Designing a small protein binder for an HrpB1 family protein

The target is an HrpB1 family protein from the Burkholderiaceae, associated with the bacterial type III secretion apparatus. The sequence used here may represent a single domain.

Target sequence: MSTNQPGRSGTASLVKALVEAIESDRLDEARTLLAQLYEINPAAREVLVFPTIIAIRSGQALDALRHINSLPEGRCDELKALCLYAIGDPTWHRYAEEKADDPNPLVREAMLQLLGRSSAEQTSTASI

The site is mostly helical. It offers nonpolar side chains such as Val15, Val19, Val49, Phe50, Ile53, Leu82, Leu106 and Leu114, along with polar ones such as Asn41, Arg57 and Gln113. The binder has 64 residues in three helices and meets this surface chiefly through its phenylalanine-rich first helix.

Starting binder: MKKSFYERLSEREKKVFEFFFSQFLVFLAKQVKKMSKKERKEFLKDFKENLGDSKYNILIEYLN

Backbone model:
């Protein structure tokens, strides 16, 4: 019945391919796969992880930062720190420091990794 | 042993990406919670087949 729209059956295979493309720096493929993901799962546009990483690896971190700044709320503030880091703007450090105490553990861990710290990390980090 | 910020970007970016990917799994879990029982079973089966047991177990934790 539904081929692509709410039929989340395609989402997992697209995400697998998208992650593999990003990890291999196949950025044109990653952009195509991301567009396909948005076609079958439009709500995924609310999560900016993939477009931000693709933009950063493409040398377009300023464009990603501008997009994040247009959003109303702070869920994306941690991605802002990443964009600033990629640009080489020294304010990234202060921004990441402020988020290193964020109540969301995923944000906290991402910021600590960006700062080169891992206050909660132990030698066995594979299970995060 | 210190590298410049530019030389460290992809190393730290990869680790940071792993945590951001987990944020995407939280998003997927929210979508799964809105699915019918039949859609949920089909999605989770497909997810496990494509993304593997480790990521599947993480997704299941976010559903609970």
């Amino acid at each position: 019945m539904s081929t692509n729209q709410p039929g989340r059956s395609g989402t997992a295979s697209l995400v697998k391919a998208l992650v593999e493309a990003i990890e291999s720096d196949r950025l044109d493929e990653a952009r195509t796969l991301l567009a396909q993901l948005y076609e079958i799962n439009p709500a995924a546009r609310e999560v900016l992880v993939f477009p931000t990483i693709i933009a950063i690896r493409s040398g377009q971190a300023l464009d990603a930062l501008r997009h994040i700044n247009s959003l109303p709320e702070g869920r994306c503030d941690e991605l802002k720190a990443l964009c600033l880091y990629a640009i080489g703007d020294p304010t990234w450090h202060r921004y990441a420091e402020e988020k290193a105490d964020d109540p969301n553990p995923l944000v906290r861990e991402a910021m600590l990794q960006l700062l080169g710290r891992s206050s909660a990390e132990q030698t066995s980090t594979a299970s995060i | 042993m210190k590298k410049s910020f530019y030389e460290r970007l992809s190393e730290r970016e990869k680790k940071v990406f792993e945590f951001f990917f987990s944020q995407f799994l939280v998003f997927l879990a929210k979508q799964v919670k809105k699915m019918s029982k039949k859609e949920r079973k089909e999605f989770l089966k497909d997810f496990k087949e494509n993304l593997g047991d480790s990521k599947y177990n993480i997704l299941i934790e976010y559903l609970n």

All structures and binding effects described here are model predictions, and experiments might show something different. Each variant is built from and compared with the reference, meaning the best design up to that point.

With I60V, the binder ends up with about the same predicted affinity. Position 60, in its third helix, makes no steady target contact as either isoleucine or valine. A salt bridge from binder Glu13 to target Arg57 disappears without evident cost. The starting design remains the reference.

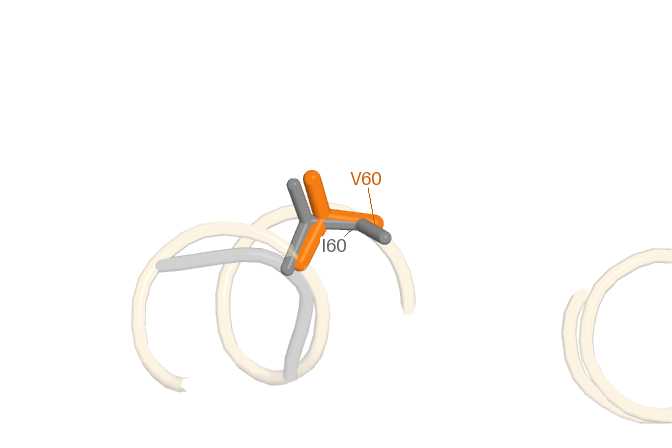
I60V has no target residue near enough to draw; in all close-ups, old side chains are gray, new ones orange and target residues blue. Here and below, any dashes link polar atoms that lie close in one sampled model; the text follows the consensus of the predictions, so the two can differ.

Modelled together, F20L, F21H and L51N look like a large downgrade. In the binder's first helix, Phe20 lies among target Val49, Glu78, Leu79, Leu82 and Ala110, and leucine reaches only Ala110. Histidine gives up Phe21's contacts with target Val15, Val19 and Phe50. In the second helix, asparagine loses Leu51's hold on target Ala12, Val15 and Lys16, and the pose shifts. Lost nonpolar contact is the likely cause, though no single change can be blamed.

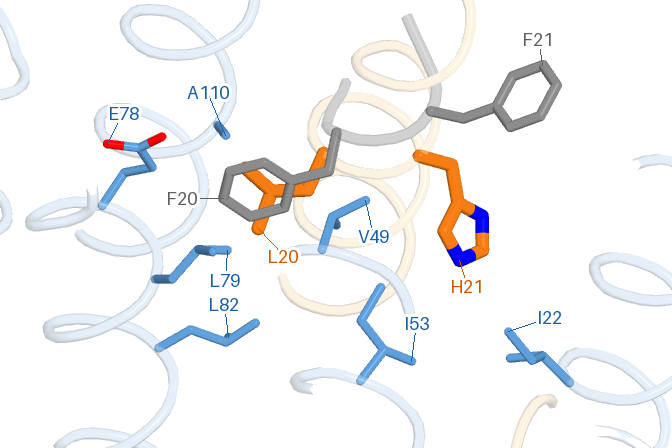
F20L and F21H with target Ile22, Val49, Ile53, Glu78, Leu79, Leu82 and Ala110.

Combining F5W, Y6W and V16I yields a binder expected to grip about as firmly as the reference. In its N-terminal loop, residue 5 moves from target Tyr85 to Ile22, Ile53 and Arg57, while Trp6 finds target Glu23. In the first helix, Ile16 touches target Gln113 as well as Leu114. Binder Arg12 loses its hydrogen bond to the target Leu114 backbone, so gains and losses may cancel. None of these changes is kept.

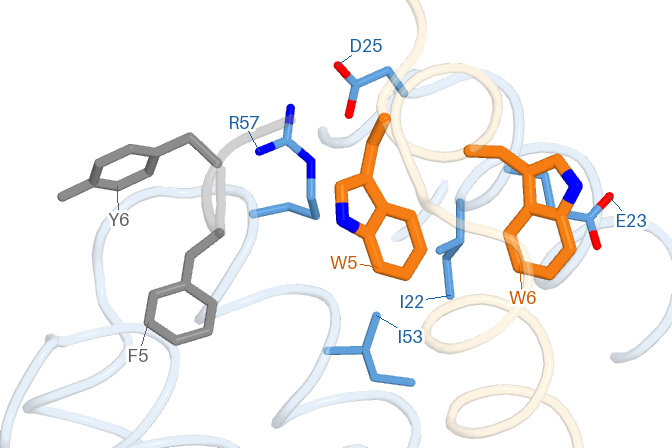
F5W and Y6W, with the old binder laid onto the new pose, near target Ile22, Glu23, Asp25, Ile53 and Arg57.

What Q23M does to computed binding is essentially nothing. Binder Gln23, in the first helix, rests against target Leu106, and methionine extends the contact to Val107. A nonpolar chain suits these neighbors, but contacts elsewhere lapse and the reference stands.

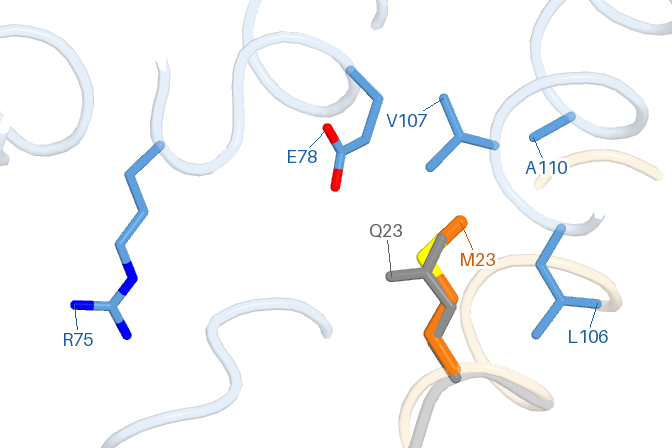
Q23M with target Arg75, Glu78, Leu106, Val107 and Ala110.

Following M35H, the binder is predicted to bind more weakly. Met35, in the loop after its first helix, lies against target Arg8. Histidine preserves this contact and adds a hydrogen bond, so the contacts do not explain the decline.

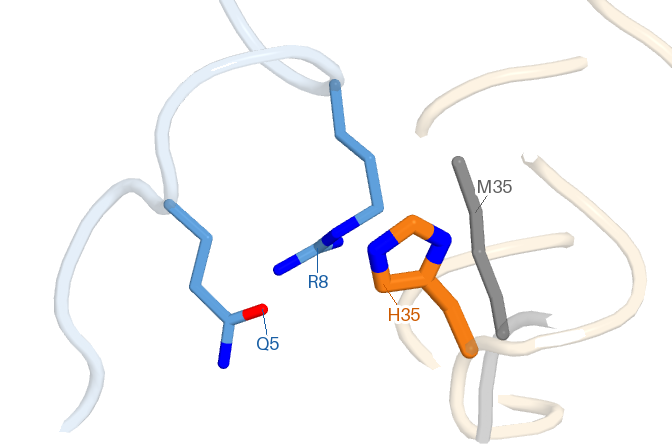
M35H with target Gln5 and Arg8.

As for F19Y, Q23E and D46N together, predicted binding ends up worse. In the binder's first helix, Tyr19 retains the phenylalanine's contacts with target Glu109, Ala110 and Gln113, but Glu23 only grazes target Leu106. In the second helix, Asn46 gains a hydrogen bond to the target Ser9 backbone. A charge beside leucine may be unfavorable, although this variant does not isolate that effect.

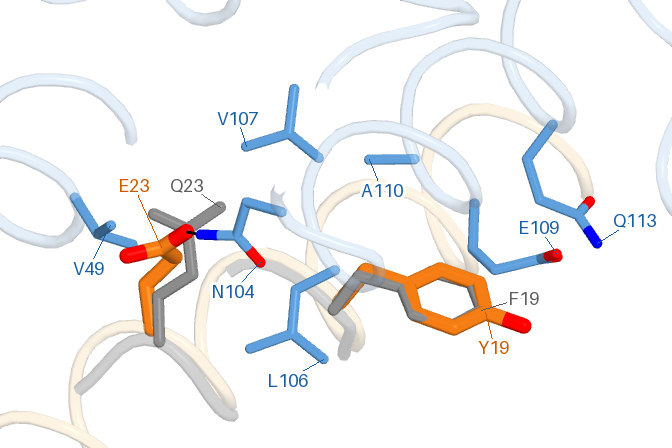
F19Y and Q23E with target Val49, Asn104, Leu106, Val107, Glu109, Ala110 and Gln113.

The combination F5W, F20Y and F21G registers in the model as a severe downgrade. The binder can no longer be placed reliably, so its new contacts are unknown. Glycine removes the ring at position 21 and tends to destabilize helices, while tyrosine brings a hydroxyl to the largely nonpolar surroundings of position 20. Either could contribute.

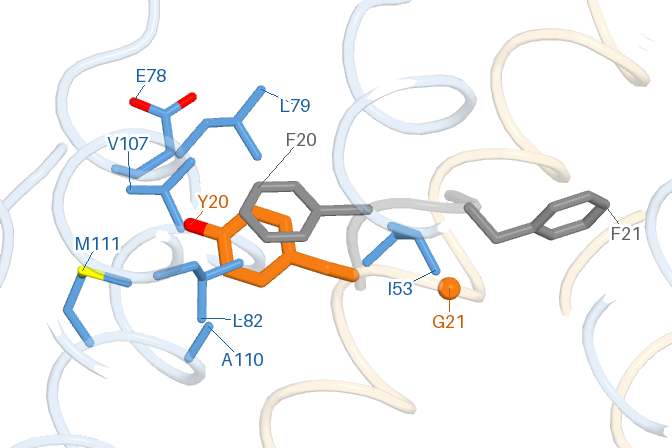
F20Y and F21G with target Ile53, Glu78, Leu79, Leu82, Val107, Ala110 and Met111.

Introducing S4T, F17Y and Q23M gives a binder predicted to grip more firmly. The pose shifts, and first-helix residue 17 leaves target Val19, Val49 and Phe50, keeping Ile53 and gaining Leu82. Met23 reaches target Glu78, Leu106 and Val107. Unlike the serine before it, binder Thr4 touches target Ser24 and hydrogen bonds to the Glu23 backbone, while binder Phe5 and Tyr6 form backbone hydrogen bonds nearby.

Better anchoring of this loop may account for the gain. Q23M was neutral alone, which suggests that the other changes or the combination matter. All three enter the new reference.

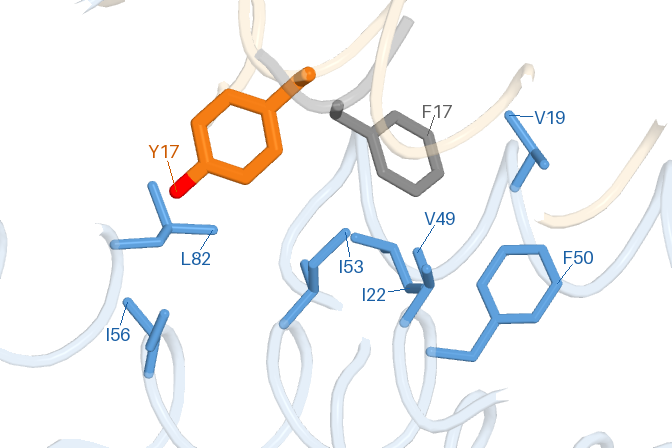
F17Y with target Val19, Ile22, Val49, Phe50, Ile53, Ile56 and Leu82.

The effect of Y6W on modelled binding is to improve it. Like tyrosine, tryptophan in this binder loop lies against target Glu23 and shares a backbone hydrogen bond with it. The larger ring may cover the glutamate more fully, though the contacts show no clear gain, and binder Thr4 and Phe5 each lose a hydrogen bond. Trp6 is carried forward.

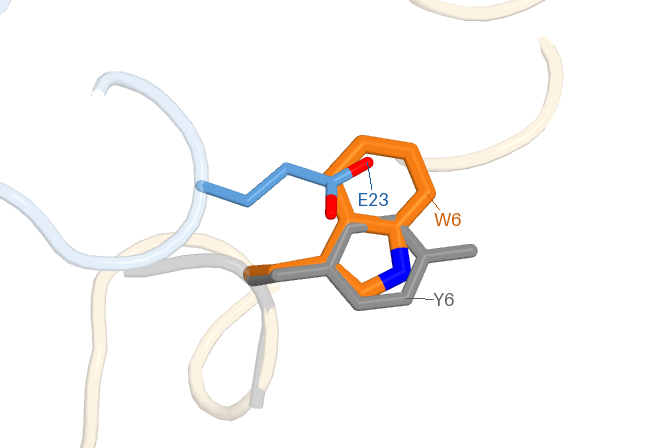
Y6W with target Glu23.

After V16I, the binder is expected to bind more weakly. Both side chains touch target Gln113 and Leu114, but binder Phe20 loses target Val49, and binder Phe21 moves from target Val15 toward Ile22 and Ile53. The extra methyl group may nudge the first helix out of its preferred position.

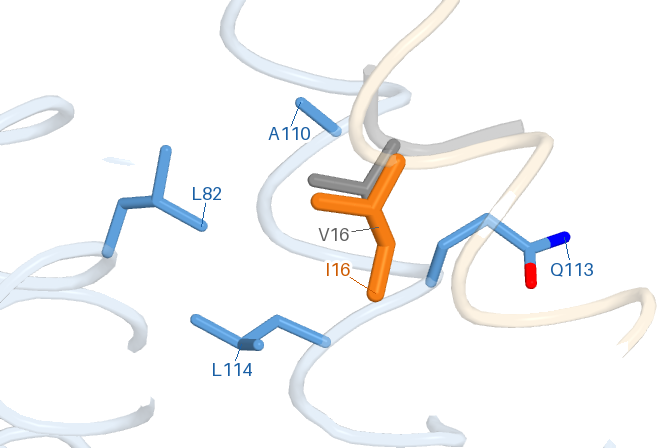
V16I with target Leu82, Ala110, Gln113 and Leu114.

With K55N, the binder ends up binding better in the prediction. Neither residue at this third-helix position contacts the target steadily, and the only gain is between binder Leu51 and target Ala12. The effect may be indirect, and its cause is unclear. Asn55 joins the reference.

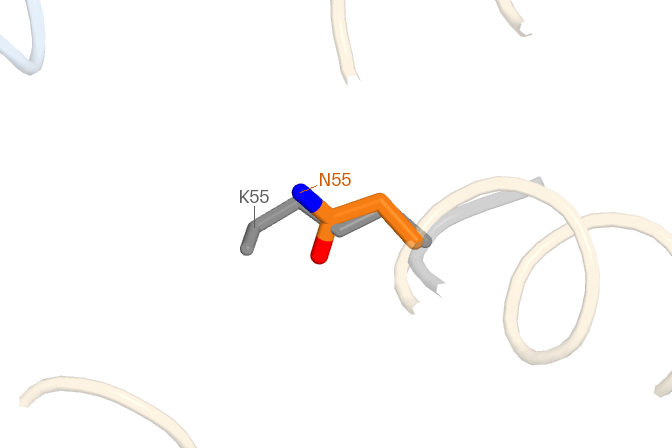
K55N, with no target residue near enough to draw.

Modelled alone, F5W looks like an even trade. Binder Phe5 now lies against target Ile22, Glu23 and Arg57, with a backbone hydrogen bond to Glu23. Tryptophan keeps Arg57 and bonds through the backbone to target Asp25 instead, while binder Arg8 loses its salt bridge to that aspartate. The loop appears to accommodate either ring, and Phe5 stays.

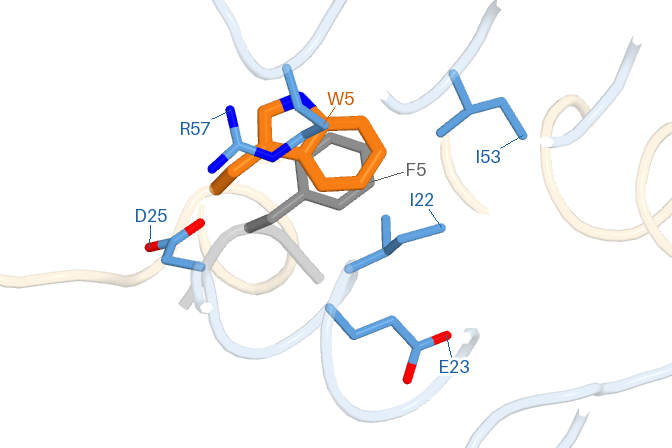
F5W with target Ile22, Glu23, Asp25, Ile53 and Arg57.

Applied to the present reference, V16I yields a binder with a weaker predicted grip. Contacts with target Gln113 and Leu114 again persist, but binder Glu13 slips from target Tyr85 and binder Phe19 from target Leu106. The repeated result suggests limited room here. In the earlier, neutral combination, the loop changes may have masked the cost.

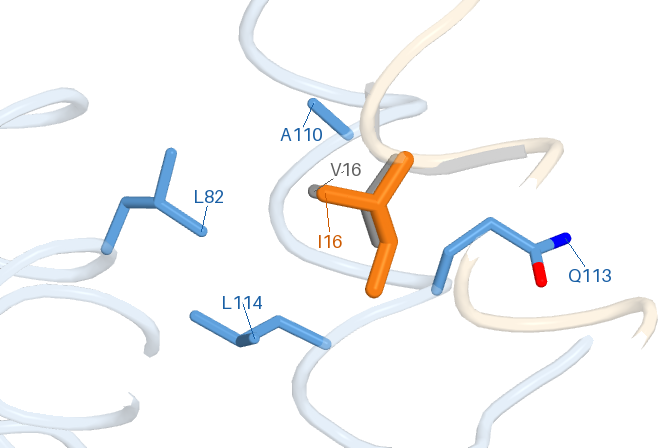
V16I in the later reference, with target Leu82, Ala110, Gln113 and Leu114.

What F5E does to predicted binding is reduce it sharply. Glutamate retains none of the ring's steady contacts with target Ile22, Glu23 and Arg57. Binder Trp6 also loses its backbone hydrogen bond, and binder Arg8 its salt bridge. Target Arg57 might seem to invite an acid, but Glu23 and Asp25 may repel one, and an aromatic ring probably helps seat the whole loop.

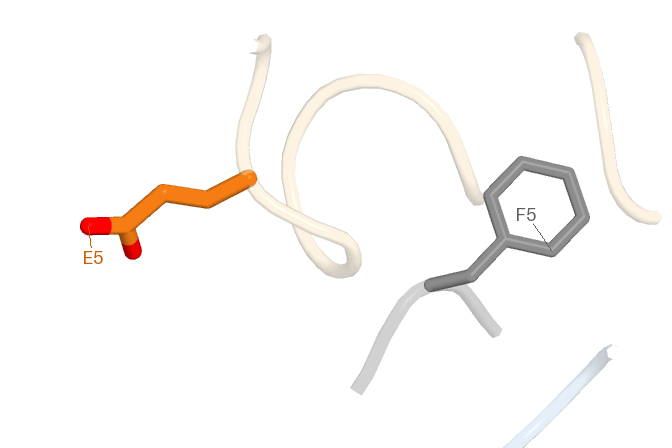
F5E, with the old binder laid onto the new pose and no target residue near enough to draw.

Following V16F, computed binding is much weaker. The ring abandons valine's partners, target Gln113 and Leu114, for Leu82 and Tyr85. Binder Phe19 and Phe20 acquire new neighbors, and the N-terminal loop loses contacts with target Glu23, Ser24 and Asp25. As with isoleucine, added bulk seems to disturb the fit well beyond position 16.

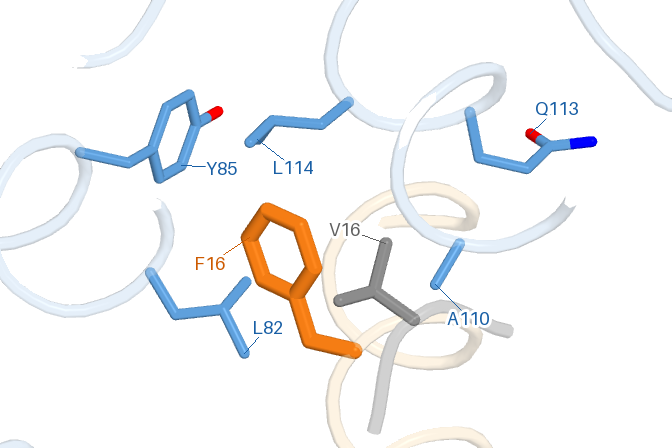
V16F with target Leu82, Tyr85, Ala110, Gln113 and Leu114.

As for Q31L, the binder ends up with lower predicted affinity. Gln31, late in its first helix, hydrogen bonds to target Asn41. Leucine cannot make that bond and merely brushes the asparagine, so this position appears to need a polar group.

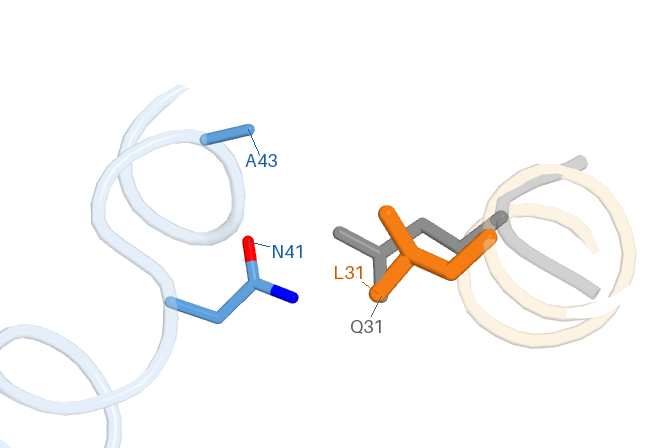
Q31L with target Asn41 and Ala43.

Evaluated together, F21K, F24Y and D46T look like a major downgrade in the model. Binder Lys21 keeps target Val19 but loses Val15 and Phe50. Binder Tyr24 retains the ring's contacts and adds target Leu37, while Thr46, like aspartate, hardly reaches target Ala12. The binder's loop also loses its backbone bonds to target Glu23. A charge on a nonpolar patch is a plausible culprit, but the changes are not separated.

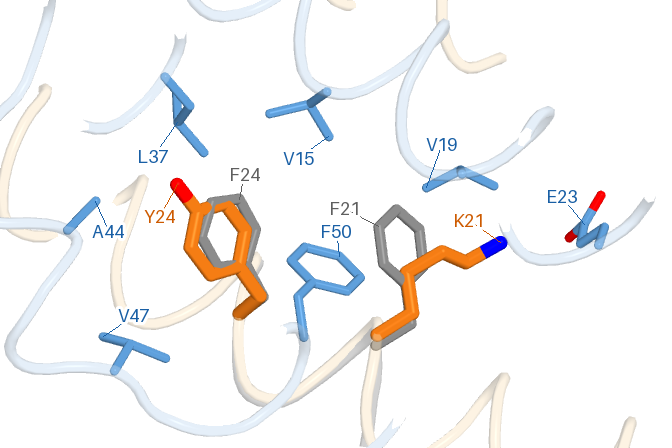
F24Y and F21K with target Val15, Val19, Glu23, Leu37, Ala44, Val47 and Phe50.

F24L produces a binder predicted to grip far less firmly. Leucine touches the same target residues as this first-helix phenylalanine, namely Val15, Val47 and Phe50, while binder Phe21 loses target Val15. The smaller side chain probably fills the space less well and gives up aromatic contact with Phe50. Phe24 is retained.

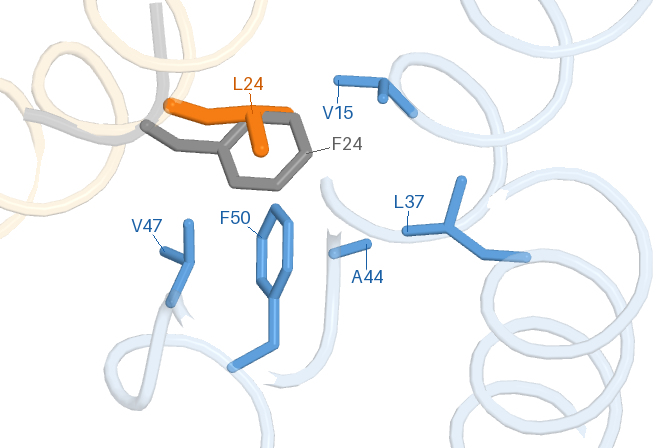
F24L with target Val15, Leu37, Ala44, Val47 and Phe50.

The best design overall carries S4T, Y6W, F17Y, Q23M and K55N. It has a confidently modelled interface and is predicted to bind far better than the starting design.

Final binder: MKKTFWERLSEREKKVYEFFFSMFLVFLAKQVKKMSKKERKEFLKDFKENLGDSNYNILIEYLN

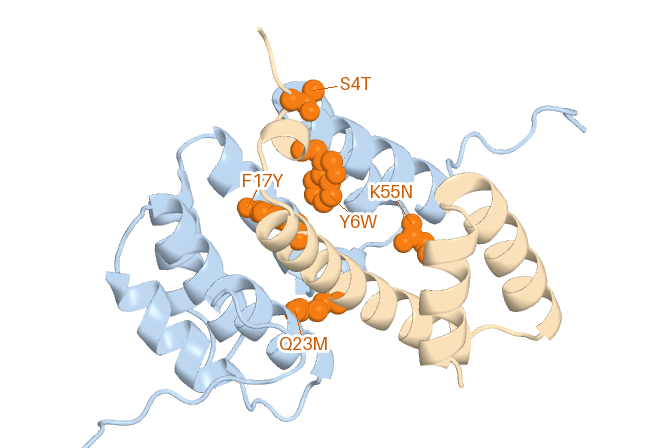
The final complex, with the target pale blue, the binder pale orange and side chains that differ from the start as orange spheres.

For this target, the predictions favor a helix that presents phenylalanines at binder positions 20, 21 and 24 to the nonpolar surface around target Val15, Val49, Phe50 and Leu82. The evidence is direct for Phe24 and comes from combined changes for the other two. Along the same helix, they favor a small valine at 16 and a hydrogen-bonding glutamine at 31, with Tyr17 and Met23 supported as part of a set with Thr4. In the N-terminal loop, they favor an aromatic ring at 5 and tryptophan at 6, lying against the target near Glu23. Asn55 is also preferred, for reasons the contacts leave open.

The predictions argue against extra bulk at binder position 16, an acid at 5, leucine at 24 or 31, histidine at 35, and combinations that put smaller or more polar side chains at 20 and 21.